The target was the plasmid stabilization protein ParE.

Target sequence: MLRLSRAARADLQQVYLQGLELFGSCQADDYIEGLFAKLDLLADFPRLGAARPELSADAHVIFYKSHAILYRIDDADVFVRRIRHALEDWQSDATGVGSSDERSEP

Starting nanobody, numbered sequentially along the chain: EVQLVESGGGLVQPGGSLTLSCAASGFTFSTYSFAWYRQAPGKKRELVAAIGRGGVTDYMDSVKGRFTISRDNAKNSVYLQMNSLRAEDTAVYYCARAVGGANEPLSWGQGTLVTVSS

This is the structural model for those sequences.
Amino acid sequence: MLRLSRAARADLQQVYLQGLELFGSCQADDYIEGLFAKLDLLADFPRLGAARPELSADAHVIFYKSHAILYRIDDADVFVRRIRHALEDWQSDATGVGSSDERSEP
Amino acid sequence: EVQLVESGGGLVQPGGSLTLSCAASGFTFSTYSFAWYRQAPGKKRELVAAIGRGGVTDYMDSVKGRFTISRDNAKNSVYLQMNSLRAEDTAVYYCARAVGGANEPLSWGQGTLVTVSS
């Protein structure tokens, strides 16, 4: 099962809103649909992303186009922590330096 | 009964090409994701390429641009086109199926050997 942190859900909203502003709704919708398809594939094969133990003990990272998906594997579950633009300082977010919301909520 | 049967392995020179096939039976093919894994002697089994139910793909870095995974739901088959083969691609290749919520794939094939040697 794949779960999103509160921060990751907010990150998704920002991905869509920024895409909408820069490229319009058609391209923003396509981007988000592709991102969700990548997340579905990740849920089926949690070890697709690279282990990044230098960021945290159980950190994994996979990319979708220009975004990094930071996640961990809890037993059989994928827990997505952040979804950040690859050119941003997402490595600081991966170490938990910023606001941390490690729990998934409905 | 669930079966995944790989074929297409063999001996090939560096720079050569091979196409691996995985014939699936015993389940509804279109509802699962698939991957190719490989295991070289003395190494852990590693994921090479994966393909989702809707056709989205992903690859390990070392095979990007050289390998292409595909699926044909009408033939219940998964394929791995392997181009520009290198000695380090030598391994037993396994077809695997999965669905979310599992640490490991639900089922595996028996494997097909690929040897890249001059």

Nothing here was measured; every structure and every effect on binding is a computed prediction.

The first candidate changed the binder's threonine 57 to isoleucine and asparagine 103 to phenylalanine, and by prediction it should bind far less tightly than the starting design, which remained the baseline. Thr57 in CDR2 had made a backbone hydrogen bond to target Lys38, while Asn103 in CDR3 had hydrogen-bonded to the backbone of target Asp75 and rested against Ala76. A phenyl ring cannot make that second bond, but the variant could not be placed reliably, so the cause stayed uncertain.

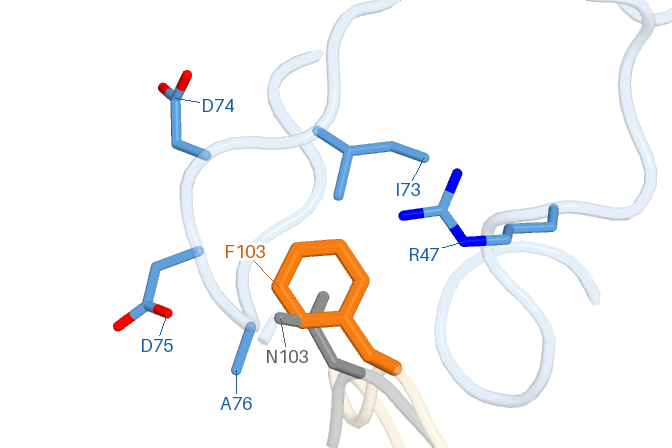
Asparagine 103 to phenylalanine near target Arg47, Asp75 and Ala76, with the old side chain gray, the new one orange and target residues blue. Dashes in these pictures mark polar contacts in a single prediction; the text goes by what most predictions agree on, which may be fewer bonds.

Introducing serine 33 to isoleucine, isoleucine 51 to tyrosine and arginine 53 to asparagine was predicted to lower binding sharply. Target Asp44 had been held by a hydrogen bond from Ser33 in CDR1 and a salt bridge from Arg53 in CDR2, whereas binder Ile51 only grazed target Leu41. No dependable complex emerged, plausibly because the aspartate lost a hydroxyl partner and a positive charge at once.

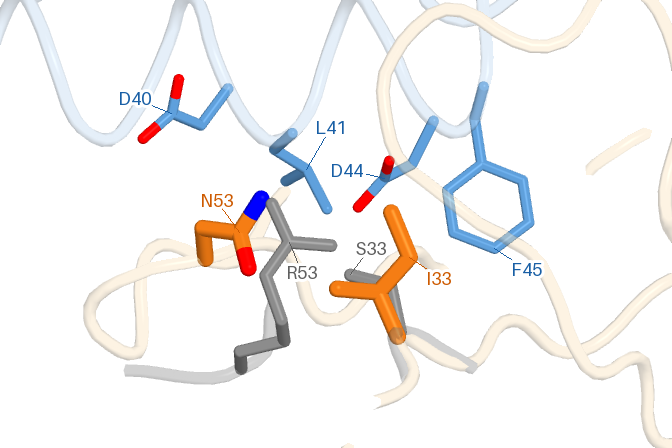
Serine 33 to isoleucine and arginine 53 to asparagine, overlaid on the earlier pose beside target Leu41, Asp44 and Phe45.

For arginine 53 to histidine, glycine 100 to tyrosine and glycine 101 to phenylalanine, the verdict was much diminished predicted affinity. Binder Arg53 had paired with target Asp44, and Gly100 in CDR3 had reached the same residue through a backbone hydrogen bond. Gly101 had brushed target Met1, Ala43 and Ala76. The new binding mode was unresolved, but histidine is mostly neutral, and two aromatic residues may have denied the loop a shape that glycines allowed.

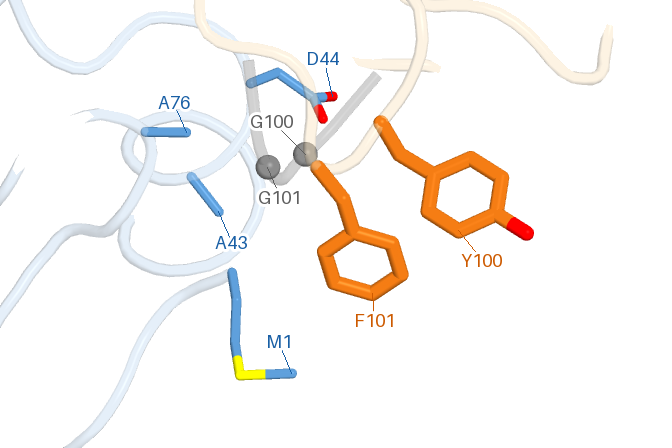
Glycine 100 to tyrosine and glycine 101 to phenylalanine, with target Met1, Ala43, Asp44 and Ala76.

With alanine 102 to tyrosine and asparagine 103 to proline, one would expect tighter binding than the baseline, and both mutations were carried forward. Binder Tyr102 only skimmed target Pro46 and Ala76, as the alanine had. Pro103 stayed against target Ala76 but gave up the hydrogen bond to the Asp75 backbone. These contacts did not explain the gain, although proline may have stiffened CDR3 in a useful conformation.

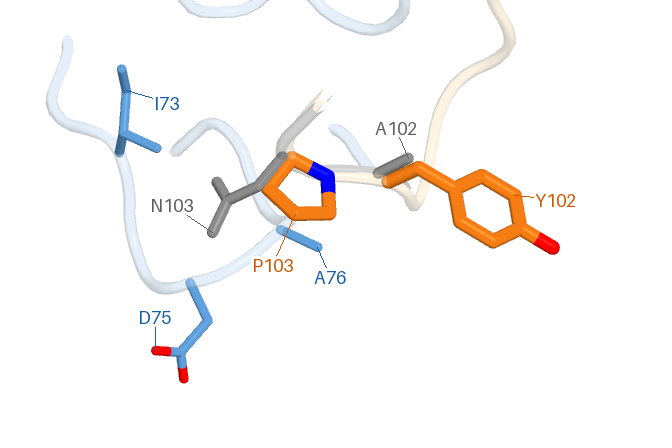
Alanine 102 to tyrosine and asparagine 103 to proline, with target Ile73, Asp75 and Ala76.

The computed affinity conferred by tyrosine 102 to arginine and glutamate 104 to valine trailed far behind that of the new baseline. Binder Tyr102 had been peripheral, and Glu104 had only fleeting contact with target Arg47, so little direct contact was at stake. The variant had no trustworthy placement. Making CDR3 more positive near a target arginine could have been unfavorable.

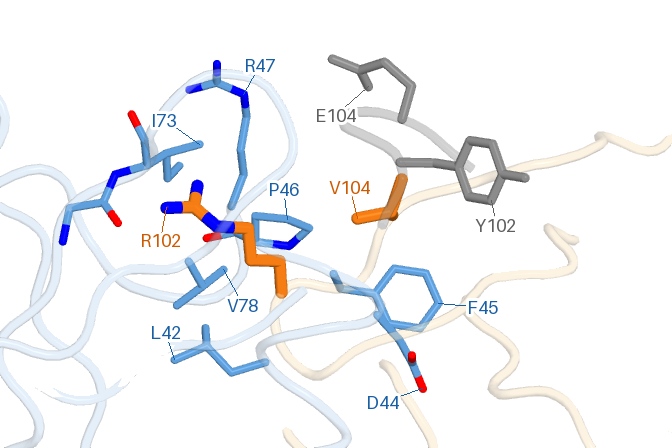
Tyrosine 102 to arginine and glutamate 104 to valine, overlaid on the earlier pose near target Pro46, Arg47 and Arg72.

Next came glycine 52 to serine with threonine 57 to serine: predicted binding deteriorated severely. Binder Gly52 had lain just within reach of target Leu41, and the model no longer settled on a clear complex. Because the bond from Thr57 to target Lys38 used the backbone, serine could in principle have kept it. I would suspect a lack of room at position 52, though that mutation was not tested alone.

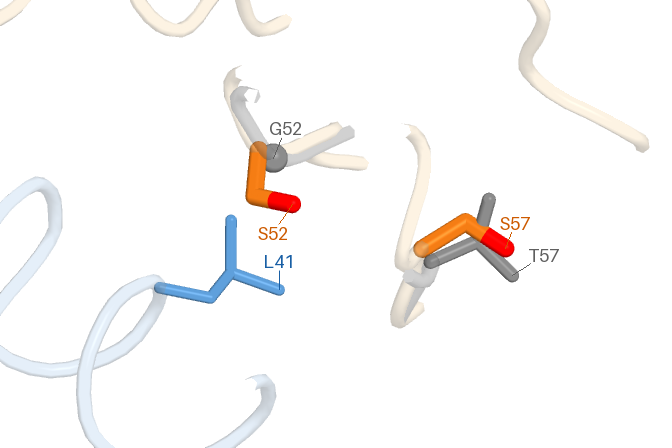
Glycine 52 to serine and threonine 57 to serine, with target Leu41.

The candidate with alanine 50 to isoleucine, aspartate 58 to phenylalanine and proline 103 to leucine should, by the model, bind much less tightly than the baseline. In CDR2, Ala50 had nestled among target Leu41, Phe45 and Leu48, and Asp58 had formed a salt bridge with target Lys38 while touching Leu48. Binder Pro103 had leaned on target Ala76. With no reliable structure to inspect, crowding of the hydrophobic patch and loss of the charge pair were reasonable guesses.

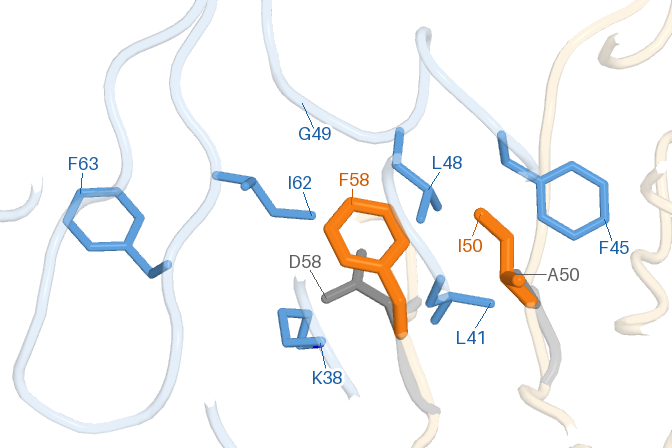
Alanine 50 to isoleucine and aspartate 58 to phenylalanine, overlaid on the earlier pose among target Lys38, Leu41, Phe45 and Leu48.

Changing alanine 98 to valine and glycine 100 to valine was expected to lower binding greatly. In CDR3, Ala98 had sat against target Asp44 and Phe45, with Gly100 supplying its backbone bond to Asp44. Valine branches close to the main chain and might have distorted this stretch, but the variant's position was too uncertain to tell.

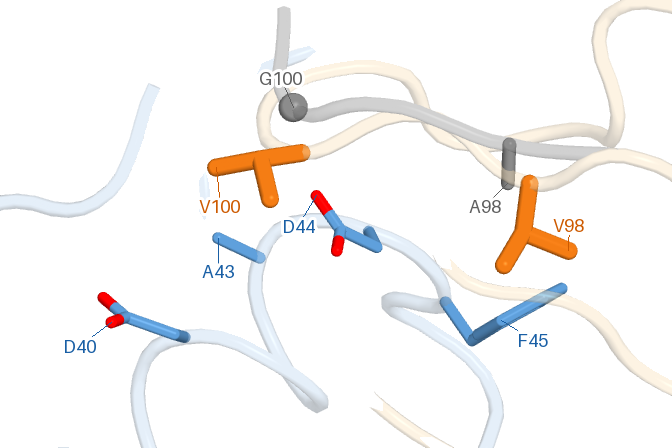
Alanine 98 to valine and glycine 100 to valine, overlaid on the earlier pose by target Ala43, Asp44 and Phe45.

Glycine 52 to tryptophan with arginine 53 to lysine left predicted affinity heavily diminished. The nanobody adopted a different pose, in which Trp52 lay against target Arg47 and Leu48, whereas the glycine had been near Leu41. Binder Lys53 kept the positive charge but found no lasting partner, so the salt bridge to target Asp44 was gone. The large indole probably could not fit the original arrangement.

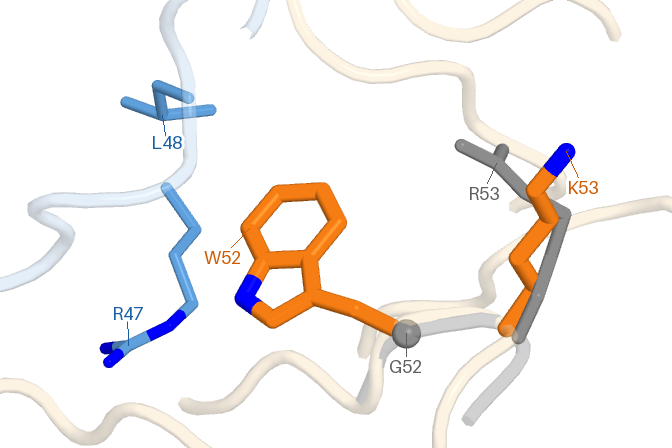
Glycine 52 to tryptophan and arginine 53 to lysine, with target Arg47 and Leu48 and the old binder overlaid on the new pose.

From serine 33 to valine, phenylalanine 34 to arginine and proline 103 to leucine, one would expect far weaker binding than the baseline. Binder Ser33 had both hydrogen-bonded to target Asp44 and fitted against Phe45, which binder Phe34 scarcely reached, and Pro103 had met target Ala76. No convincing complex formed. Valine lacks the hydroxyl, and position 34 usually faces a nanobody's core, where a charge could disturb the fold.

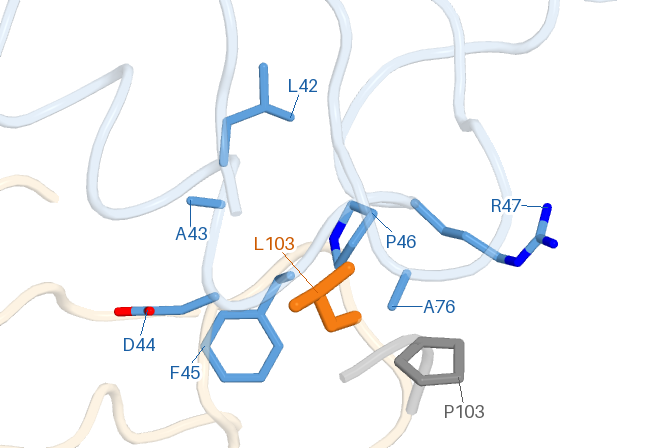
Proline 103 to leucine, overlaid on the earlier pose near target Pro46, Arg47 and Ala76.

The modelled affinity of serine 33 to alanine with phenylalanine 34 to leucine fell far short of the baseline's. Even these milder CDR1 mutations left the binding geometry undetermined. Alanine adds no bulk, so the missing hydrogen bond to target Asp44 seemed a likelier problem than crowding, although the smaller Leu34 could also have changed the loop's support.

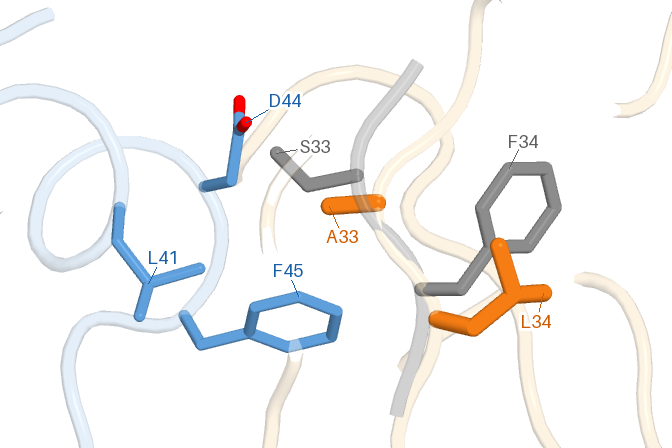
Serine 33 to alanine and phenylalanine 34 to leucine, with target Leu41, Asp44 and Phe45.

Threonine 57 to leucine was paired with glycine 100 to tyrosine: computed binding worsened greatly. Both original binder residues had made backbone hydrogen bonds, Thr57 to target Lys38 and Gly100 to target Asp44. Such bonds can survive a substitution only if the loop holds its shape. That may have failed here, though there was no credible docked structure to confirm it.

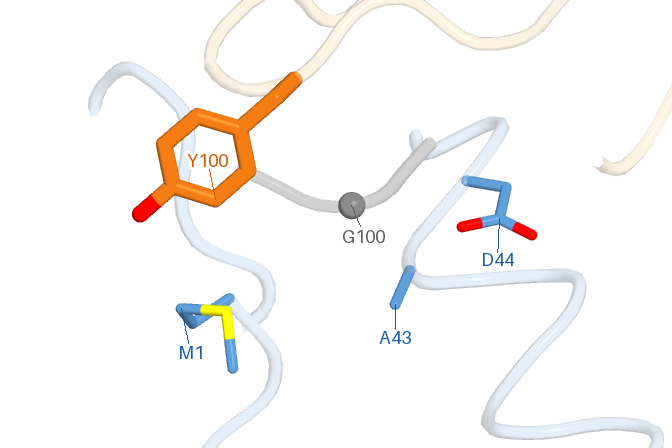
Glycine 100 to tyrosine, overlaid on the earlier pose beside target Met1, Ala43 and Asp44.

The candidate combining threonine 57 to serine, alanine 98 to lysine and proline 105 to serine should, as predicted, bind far more tightly, and it became the baseline. Binder Ser57 preserved the backbone bond to target Lys38. Lys98 lay along target Asp44 and hydrogen-bonded to its backbone, giving up the alanine's contact with Phe45. Ser105 had no persistent contact, where proline had grazed target Phe45.

The interface also shifted elsewhere. Framework Met60 gained contact with target Leu48, binder Tyr102 settled onto target Ala76, and Pro103 moved from there to target Pro46. Binder Ala50 lost target Leu41, and Gly100 lost its bond to target Asp44. A long, positive hydrogen-bond donor plausibly suited this acidic spot, and removing a proline may have let CDR3 resettle, but no single mutation could be credited.

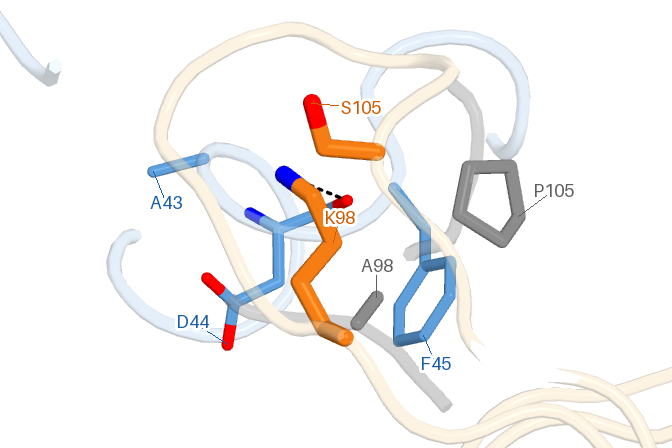
Alanine 98 to lysine and proline 105 to serine, with target Ala43, Asp44 and Phe45.

Introducing lysine 98 to asparagine, tyrosine 102 to alanine and proline 103 to serine was predicted to lower binding. Binder Asn98 still bonded to the backbone of target Asp44 and also reached Phe45, and Ala50 regained target Leu41. However, binder Ala102 and Ser103 only brushed target Ala76, where their predecessors had sat firmly on Ala76 and Pro46. The loss may have reflected that looser packing, the missing lysine charge, or both.

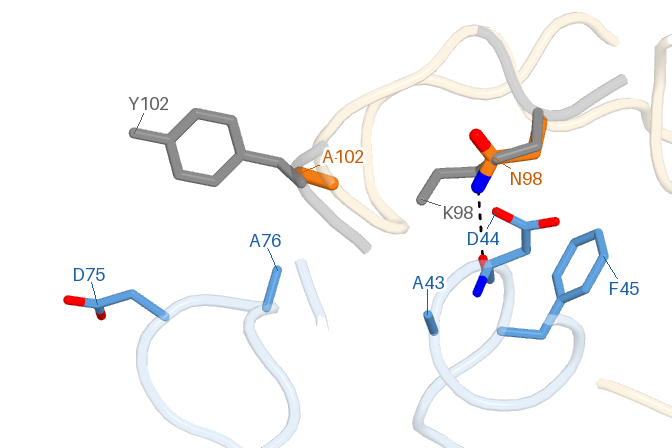
Lysine 98 to asparagine and tyrosine 102 to alanine, with target Asp44, Phe45 and Ala76.

For phenylalanine 34 to histidine, arginine 53 to serine and glutamate 104 to isoleucine, expected affinity was greatly reduced from the baseline. Binder His34 remained at the fringe of target Phe45, and Ile104 picked up only glancing contacts with target Asp44 and Ala76. Binder Ala50 recovered target Leu41, but Pro103 left target Pro46 and Ser53 engaged nothing consistently. Losing the salt bridge to target Asp44 was the most obvious suspect.

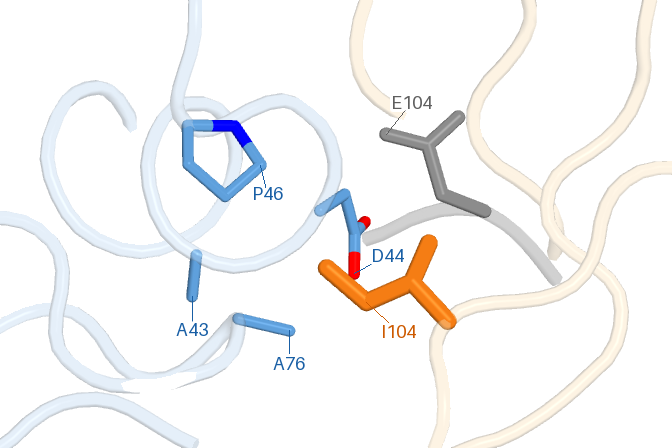
Glutamate 104 to isoleucine near target Asp44, Pro46 and Ala76, with the old binder overlaid on the new pose.

One would expect the variant with alanine 35 to serine and glutamate 104 to aspartate to bind much more weakly than the baseline. Ser35 in CDR1 rested on target Phe45 just as alanine had, and neither acid at binder position 104 held a stable contact. The contacts therefore offered no explanation, though burying a hydroxyl against an aromatic ring could have carried a desolvation cost.

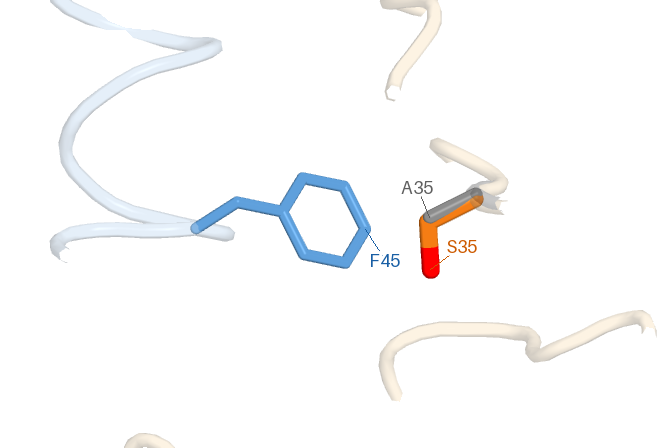
Alanine 35 to serine, with target Phe45.

The predicted affinity conferred by alanine 50 to histidine and arginine 53 to tyrosine lagged far behind the baseline's. Binder Ala50 had fitted against target Phe45 and Leu48, where a larger, more polar ring was probably hard to accommodate. Tyrosine also could not replace the charge that Arg53 offered target Asp44. Both explanations were inferences, since the variant found no well-defined position.

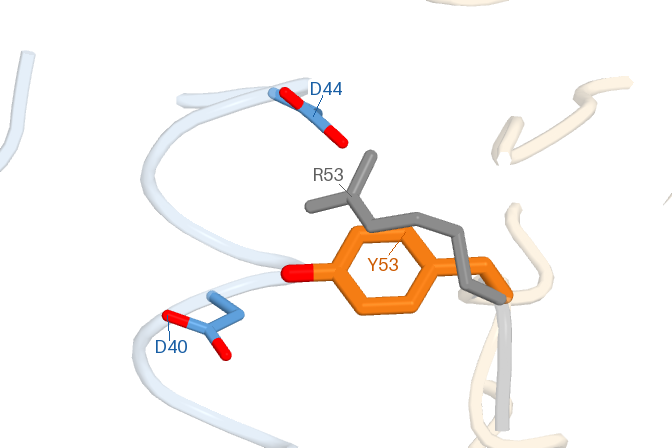
Arginine 53 to tyrosine, overlaid on the earlier pose by target Asp40 and Asp44.

Another candidate carried glycine 52 to serine, valine 56 to threonine and lysine 98 to threonine: modelled binding deteriorated steeply. Val56 in CDR2 had covered target Ala37, Lys38 and Leu41, with binder Gly52 close to that same leucine. The complex could not be modelled with confidence. Two new hydroxyls may have suited this largely nonpolar contact poorly, and threonine was perhaps too short to replace the bond from Lys98 to the backbone of target Asp44.

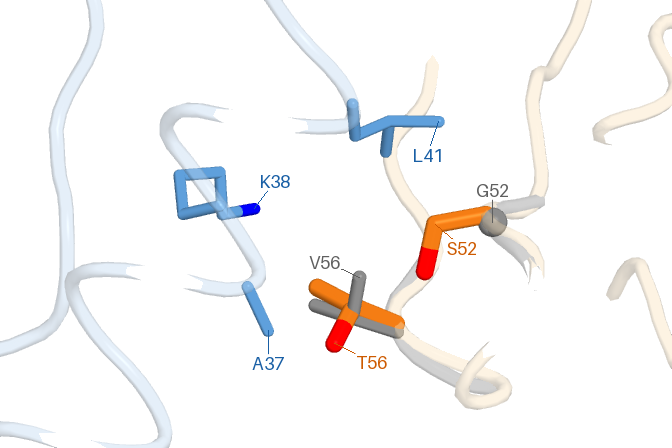
Valine 56 to threonine and glycine 52 to serine, overlaid on the earlier pose against target Ala37, Lys38 and Leu41.

The variant with serine 33 to threonine, isoleucine 51 to tyrosine and glycine 52 to aspartate should, according to the prediction, bind far less tightly than the baseline. Threonine retained a hydroxyl like the one Ser33 offered target Asp44, but added a methyl group near target Phe45. Binder Ile51 and Gly52 had only skirted target Leu41, and extra bulk and charge there may have disrupted CDR2. No reliable arrangement emerged to separate these possibilities.

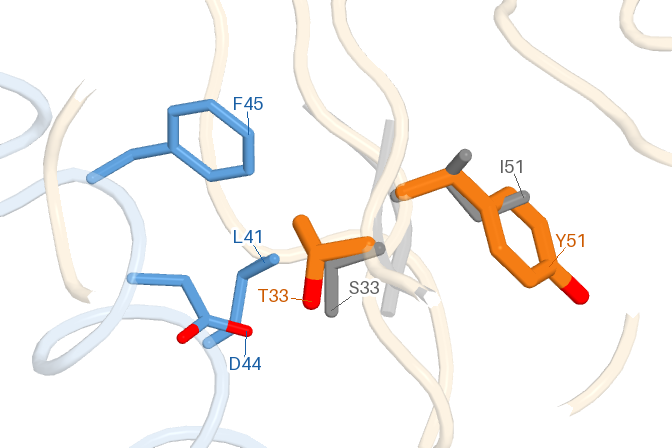
Serine 33 to threonine and isoleucine 51 to tyrosine, overlaid on the earlier pose near target Leu41, Asp44 and Phe45.

The best design overall carried threonine 57 to serine, alanine 98 to lysine, alanine 102 to tyrosine, asparagine 103 to proline and proline 105 to serine. It was predicted to bind far better than the start, with a confidently modelled interface.

Final sequence: EVQLVESGGGLVQPGGSLTLSCAASGFTFSTYSFAWYRQAPGKKRELVAAIGRGGVSDYMDSVKGRFTISRDNAKNSVYLQMNSLRAEDTAVYYCARKVGGYPESLSWGQGTLVTVSS

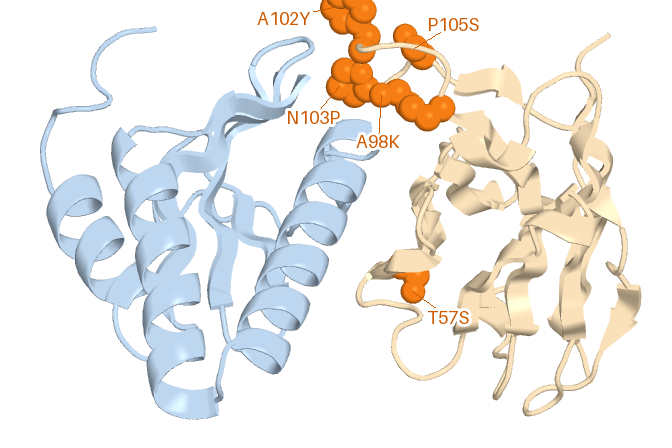
The whole final complex, with the target pale blue, the binder pale orange and side chains that differ from the start as orange spheres.

Taken together, the predictions favored a binder that surrounded ParE's Asp44 with polar partners: a small hydroxyl at Ser33, a salt bridge from Arg53 and a donor to the target backbone at Lys98. The target's hydrophobic patch of Leu41, Phe45 and Leu48 was best met by compact nonpolar side chains at binder Ala35, Ala50 and Val56, supported by framework Leu47 and Met60. Target Lys38 took an acid at binder position 58 and a backbone bond from position 57, which either serine or threonine supplied. In CDR3, the favored residues were the rings of Tyr102 and Pro103, lying on target Ala76 and Pro46.

The predictions argued against replacing binder Ser33, Phe34 or Arg53, adding side chains at Gly52 or Gly100, enlarging Ala50, or putting polar groups against the hydrophobic patch. Because every candidate combined mutations, these were patterns across variants, with no residue's effect isolated. Both predicted gains came from candidates that reworked CDR3 while leaving CDR1 and CDR2 nearly or wholly unchanged.